The target is HpaR, the homoprotocatechuate degradation operon regulator from an unclassified Bartonella.

Target sequence: MKNMEQISFIKNCLAVSLLRAREIITRDLRSMLAEFDMTEQQWRVLRVLREESPLEATELANRSCILSPSLTRILRTLEKRDFIIREKDPSDSRRSLLALSREGIEMIDKITPVGEAIYGAFVERFGKEKFQQLLTLLHEIEEMQSS

Starting minibinder sequence: DDDDDDDDDDDDDREFARRFARFALKRLRSERRRFRRKGQADDEERKELDKLEKELEKYRDDRGDSSGRDAFAAAIAAFIKFLRLERRIRRRAQ

All structures and binding changes described here are computed predictions, not measurements.

The first variant carries F23R, and its predicted affinity falls far below that of the parent sequence, meaning the best design so far. In the parent, Phe23 on binder helix 1 lies against the target's Asp28, Ser31, Met32 and Glu35. With arginine there, the binder has no reliable modelled position on the target. The nearby acids might seem to invite a positive charge, but the ring probably matters as a broad nonpolar cover for Met32 and its neighbours.

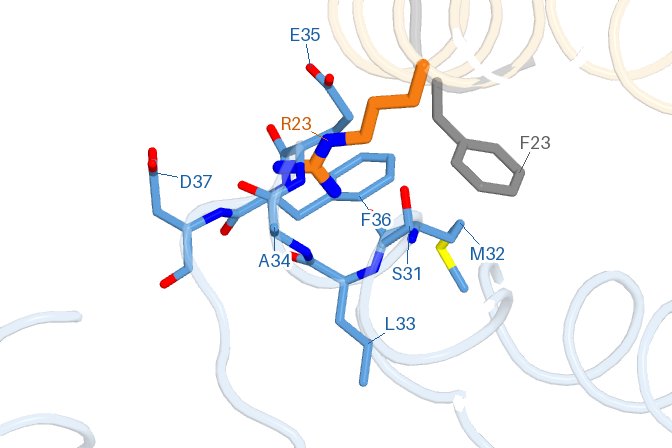
F23R laid onto the parent's pose near target Ser31, Met32, Glu35 and Phe36, with the old side chain gray, the new one orange and target residues blue. These views use one predicted model apiece and draw its polar contacts as dashes; the description keeps to bonds found in a majority of the models.

The predicted effect of R27Y is unfavorable for binding. The binder's Arg27, on helix 1, rests against target Asp28 and forms a salt bridge with it, though it also sits near the like charge of target Arg125. Tyrosine removes both the attraction and the repulsion, and the placement of the binder becomes uncertain. The salt bridge seems to be worth more than the repulsion costs.

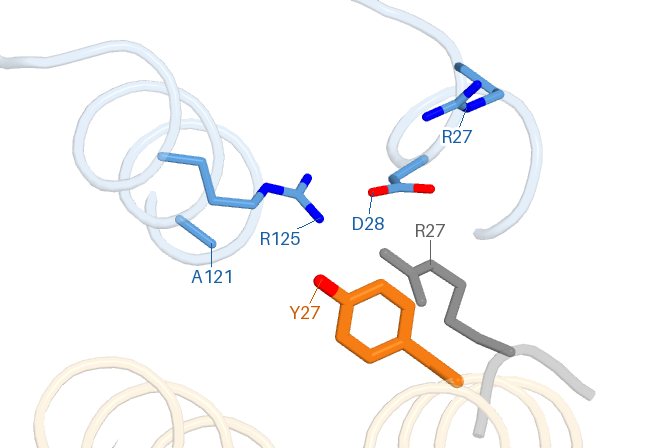
R27Y beside the target's Arg27, Asp28, Ala121 and Arg125.

Think of F23M as a large downgrade to predicted binding. Methionine keeps the position nonpolar, yet no dependable complex emerges to replace the one in which Phe23 covers target Ser31 and Met32. Since both arginine and methionine fare badly, hydrophobicity alone appears insufficient, and the flat, rigid ring is probably what fits.

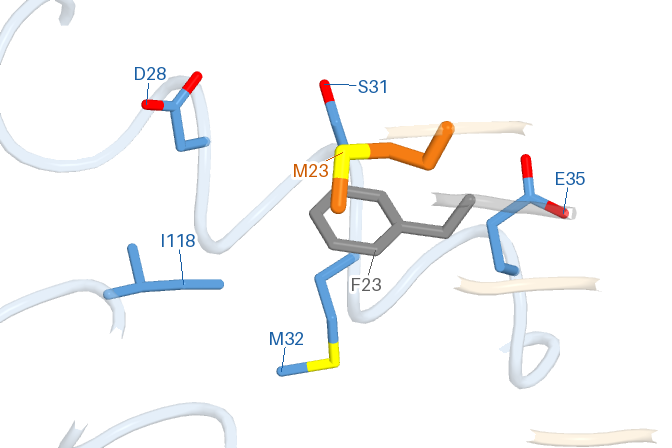
F23M among target Asp28, Ser31, Met32, Glu35 and Ile118.

After F16Y, the binder is expected to lose affinity relative to the parent sequence. Phe16, on helix 1, nestles against the target's Phe36, Met107 and Lys110. Tyrosine adds only a hydroxyl, but the docking is no longer well defined. In such largely nonpolar surroundings, that hydroxyl may lack either room or a hydrogen-bonding partner.

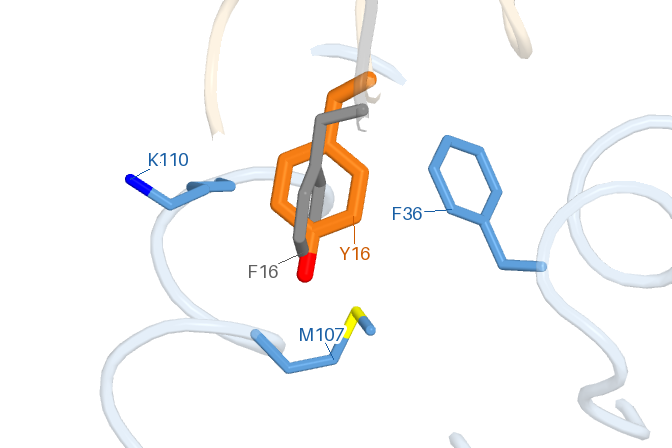
F16Y with target Phe36, Met107 and Lys110.

Once K26Y and R91D are in the sequence, predicted affinity is lower. The binder's Lys26, on helix 1, forms a salt bridge with target Glu35, while Arg91, on helix 3, only grazes target Glu124. Both substitutions remove positive charge near an acid, and the second adds a negative one. Poorer charge matching is a plausible cause, but the variant has no trustworthy pose, and the loss cannot be assigned to either substitution.

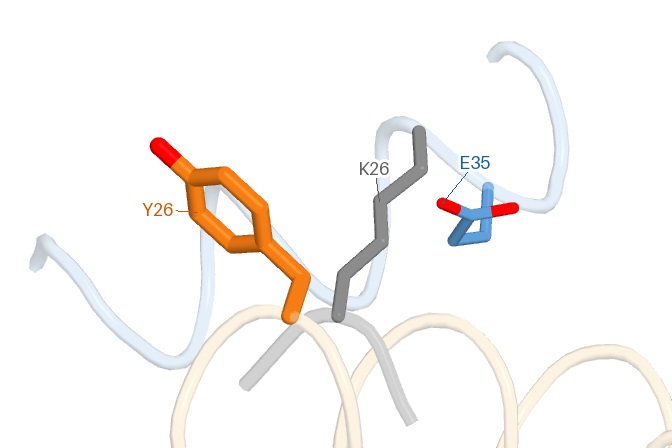
K26Y next to target Glu35.

The variant with F23L and R90K is predicted to engage the target far less strongly than the parent does. Leucine replaces the ring over target Met32, while lysine preserves the positive charge that binder position 90, on helix 3, holds near target Arg125. The binding arrangement is again unresolved. The earlier results at position 23 make F23L the likelier cause, although this pair does not isolate it.

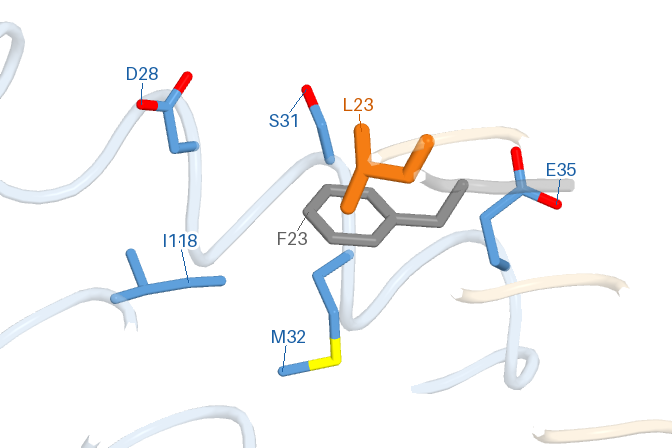
F23L among target Asp28, Ser31, Met32, Glu35 and Ile118.

For F79Y, the prediction is a decline in affinity. Phe79, on binder helix 3, makes only glancing contact with target Ile118, yet the tyrosine variant cannot be placed with confidence. So light a contact does not explain the loss well. The hydroxyl may be unwelcome beside a nonpolar surface, or may disturb the binder's own packing.

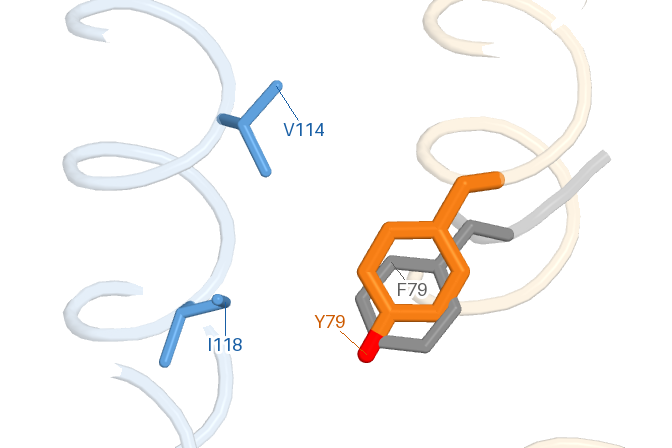
F79Y near target Val114 and Ile118.

Together, K26R and R87N have a strongly favorable effect on predicted binding. The binder's Arg26 keeps the salt bridge to target Glu35 and also lies against that residue. On helix 3, Arg87 gives up its packing and salt bridge with target Glu124, and the shorter Asn87 hydrogen-bonds to Glu124, Arg125 and the backbone of Ala121. Binder Leu83 also gains contact with target Ala117 and Ile118. A compact amide may let the helix settle closer, but the credit belongs to the pair. Both substitutions pass into the parent sequence.

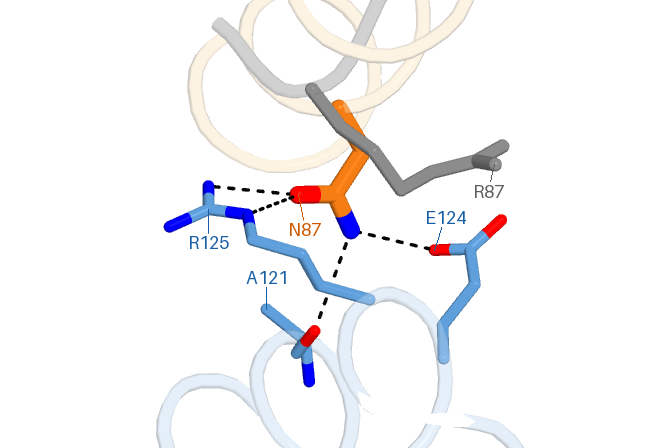
R87N with target Ala121, Glu124 and Arg125.

The pair R26E and F72L is about neutral for predicted binding. Binder Glu26 loses the salt bridge to target Glu35 and finds no lasting partner, while Leu72, on helix 3, leans on target Lys110 much as phenylalanine does. Binder Asp9 also comes near the like charge of target Glu106. Unless the substitutions offset each other, the salt bridge at position 26 seems dispensable, which cautions against blaming its loss for the K26Y and R91D result. Neither change is kept.

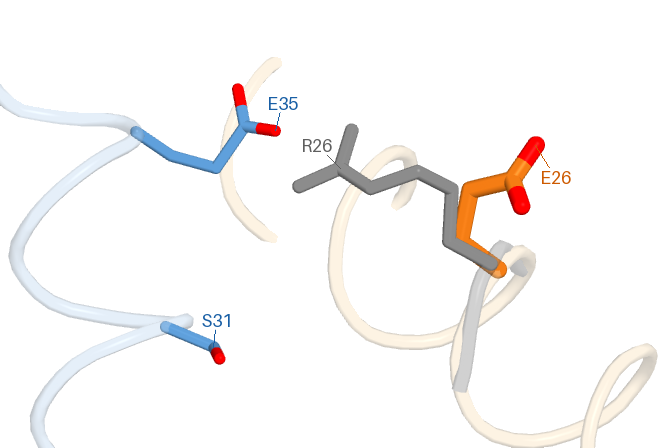
R26E near target Ser31 and Glu35.

With F20L, the binder is expected to gain affinity over the parent. Phe20, on helix 1, contacts target Met32 and Val114, whereas leucine retains only Val114. Around it, binder Phe23 now reaches target Ile118 and Phe79 meets Val114, although Leu83 loses Ile118 and Asp9 sits near the like-charged Glu106. The smaller side chain plausibly lets neighbouring rings fit better, so a residue can lose a contact while the interface improves. F20L joins the parent sequence.

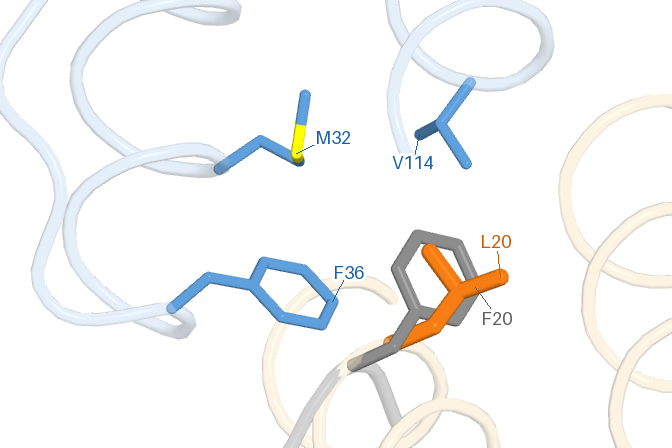
F20L with target Met32, Phe36 and Val114.

Once D9N is introduced, predicted affinity is essentially unchanged. Asparagine removes the like-charge pairing between binder helix 1 and target Glu106, and only brushes target Arg102. A hydrogen bond from binder Arg26 to target Ser31 also disappears. The repulsion probably costs little at this edge of the interface, and the parent keeps Asp9.

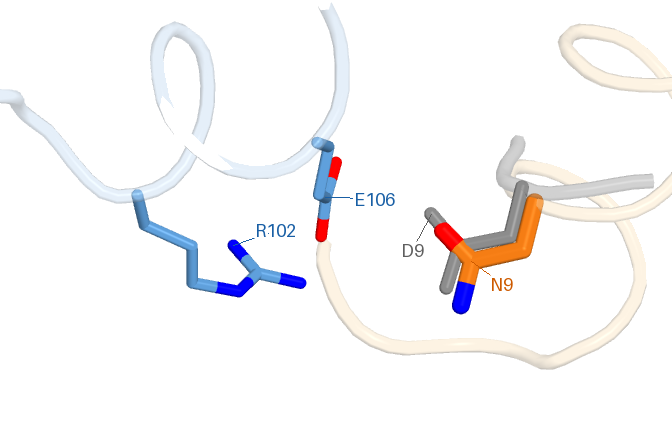
D9N near target Arg102 and Glu106.

The L20A variant engages the target less strongly than the parent in the prediction. Binder Leu20 sits against target Val114, but alanine loses that contact and scarcely reaches target Phe36. Taken with F20L, this suggests a preferred size: phenylalanine is a little bulky, alanine leaves a gap, and leucine fills the space.

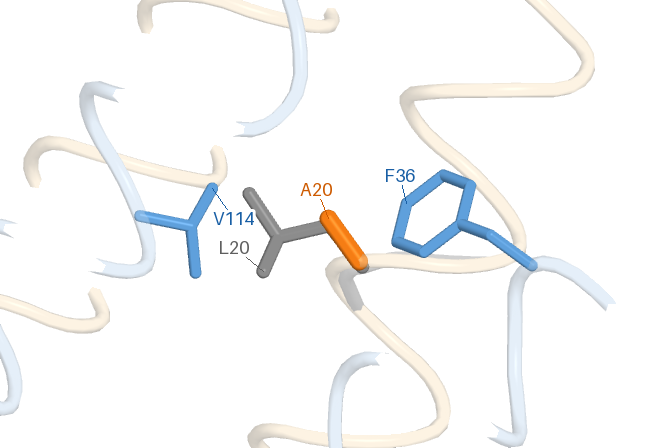
L20A with target Phe36 and Val114.

D13V brings a predicted improvement in affinity. On binder helix 1, Asp13 forms a salt bridge with target Lys110, which valine only skims. Elsewhere, binder Phe16 gains contact with target Ile111, Phe72 meets Pro113, and Asp9 forms a salt bridge with Arg102. In exchange, binder Arg22 stops resting on target Glu35, Phe23 leaves Ile118, and Arg26 loses its hydrogen bond to Ser31. The benefit therefore seems indirect, perhaps because removing a charge beside the nonpolar patch lets this end of the binder seat better. D13V is carried forward.

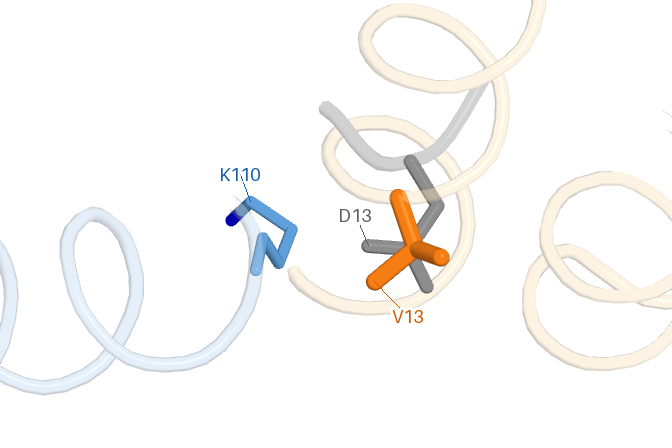
D13V beside target Lys110.

The predicted effect of R19Y is strongly unfavorable. The binder's Arg19, on helix 1, hydrogen-bonds to the backbone of target Glu35, lies along Phe36 and forms a salt bridge with Asp37 in the adjoining loop. With tyrosine, no convincing bound arrangement remains. A ring could supply packing, but probably cannot replace a long, charged side chain that serves both a backbone carbonyl and an acid.

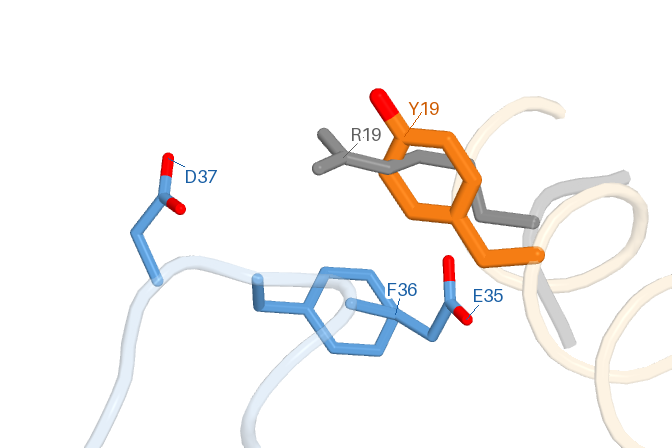
R19Y with target Glu35, Phe36 and Asp37.

Think of R90Y as a neutral substitution for predicted binding. Binder Arg90 lies against target Arg125 despite their shared charge, and tyrosine keeps the contact without the repulsion. As with D9N, relieving a peripheral like-charge pair brings no clear gain, possibly because water screens the charges. Arg90 stays in the parent.

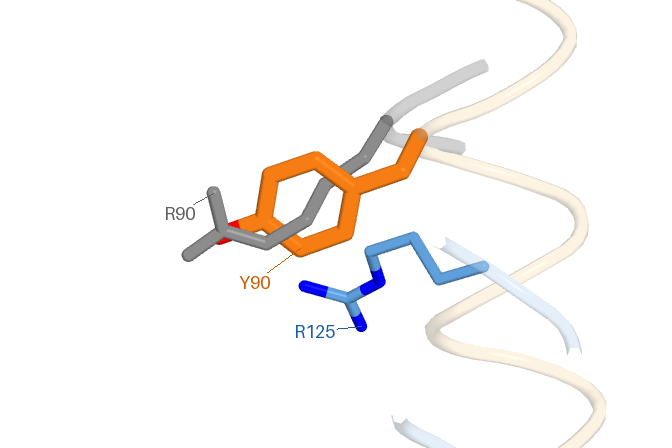
R90Y against target Arg125.

After N87S, the binder shows a predicted loss of affinity. In the current parent, Asn87 hydrogen-bonds to the backbone of target Ala121 and rests against Arg125. Serine makes only faint contact with either, and binder Arg27 also loses its packing against target Asp28. Serine is probably too short to do the amide's job. This supports a role for Asn87, without showing how much of the earlier paired gain it supplies.

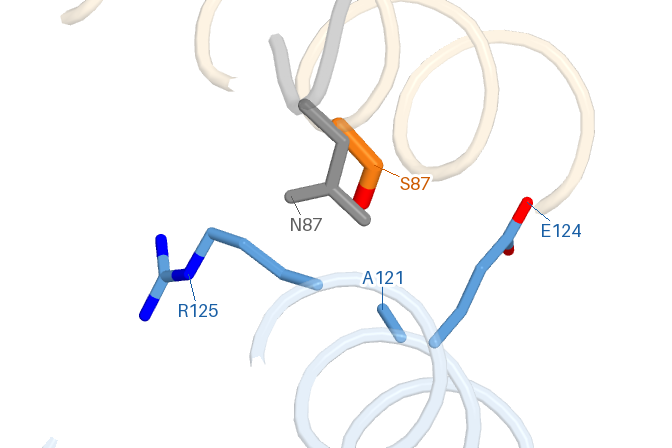
N87S with target Ala121, Glu124 and Arg125.

The best design overall carries D13V, F20L, K26R and R87N. It has a confidently modelled interface and is predicted to bind far better than the starting design.

Final sequence: DDDDDDDDDDDDVREFARRLARFALRRLRSERRRFRRKGQADDEERKELDKLEKELEKYRDDRGDSSGRDAFAAAIAAFIKFLRLENRIRRRAQ

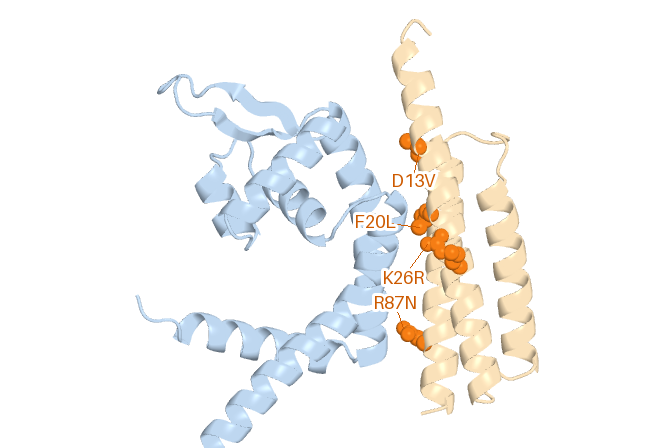
The final complex, with the target pale blue, the binder pale orange and side chains that differ from the start shown as orange spheres.

The predictions favor a binder that covers HpaR's nonpolar surface with closely fitted side chains. On binder helix 1, that means phenylalanine at 16 against target Phe36, Met107 and Ile111, phenylalanine at 23 over Met32, and a medium-sized leucine at 20 against Val114. On helix 3, Phe72, Ile76, Phe79, Ile80 and Leu83 cover the target helix from Lys110 to Ala121, though of these only positions 72 and 79 are varied here.

Around this core, the predictions favor arginine at binder position 19 for the target's Glu35 backbone and Asp37, arginine at 27 for Asp28, and asparagine at 87 for the Ala121 backbone. Valine is preferred to aspartate at 13, even at the cost of a salt bridge, while positions 9 and 90, and probably 26 and 72, allow some latitude. The changes to avoid are replacing the ring at 23, adding a hydroxyl at 16 or 79, trading the arginine at 19 or 27 for tyrosine, and shortening position 20 to alanine or position 87 to serine.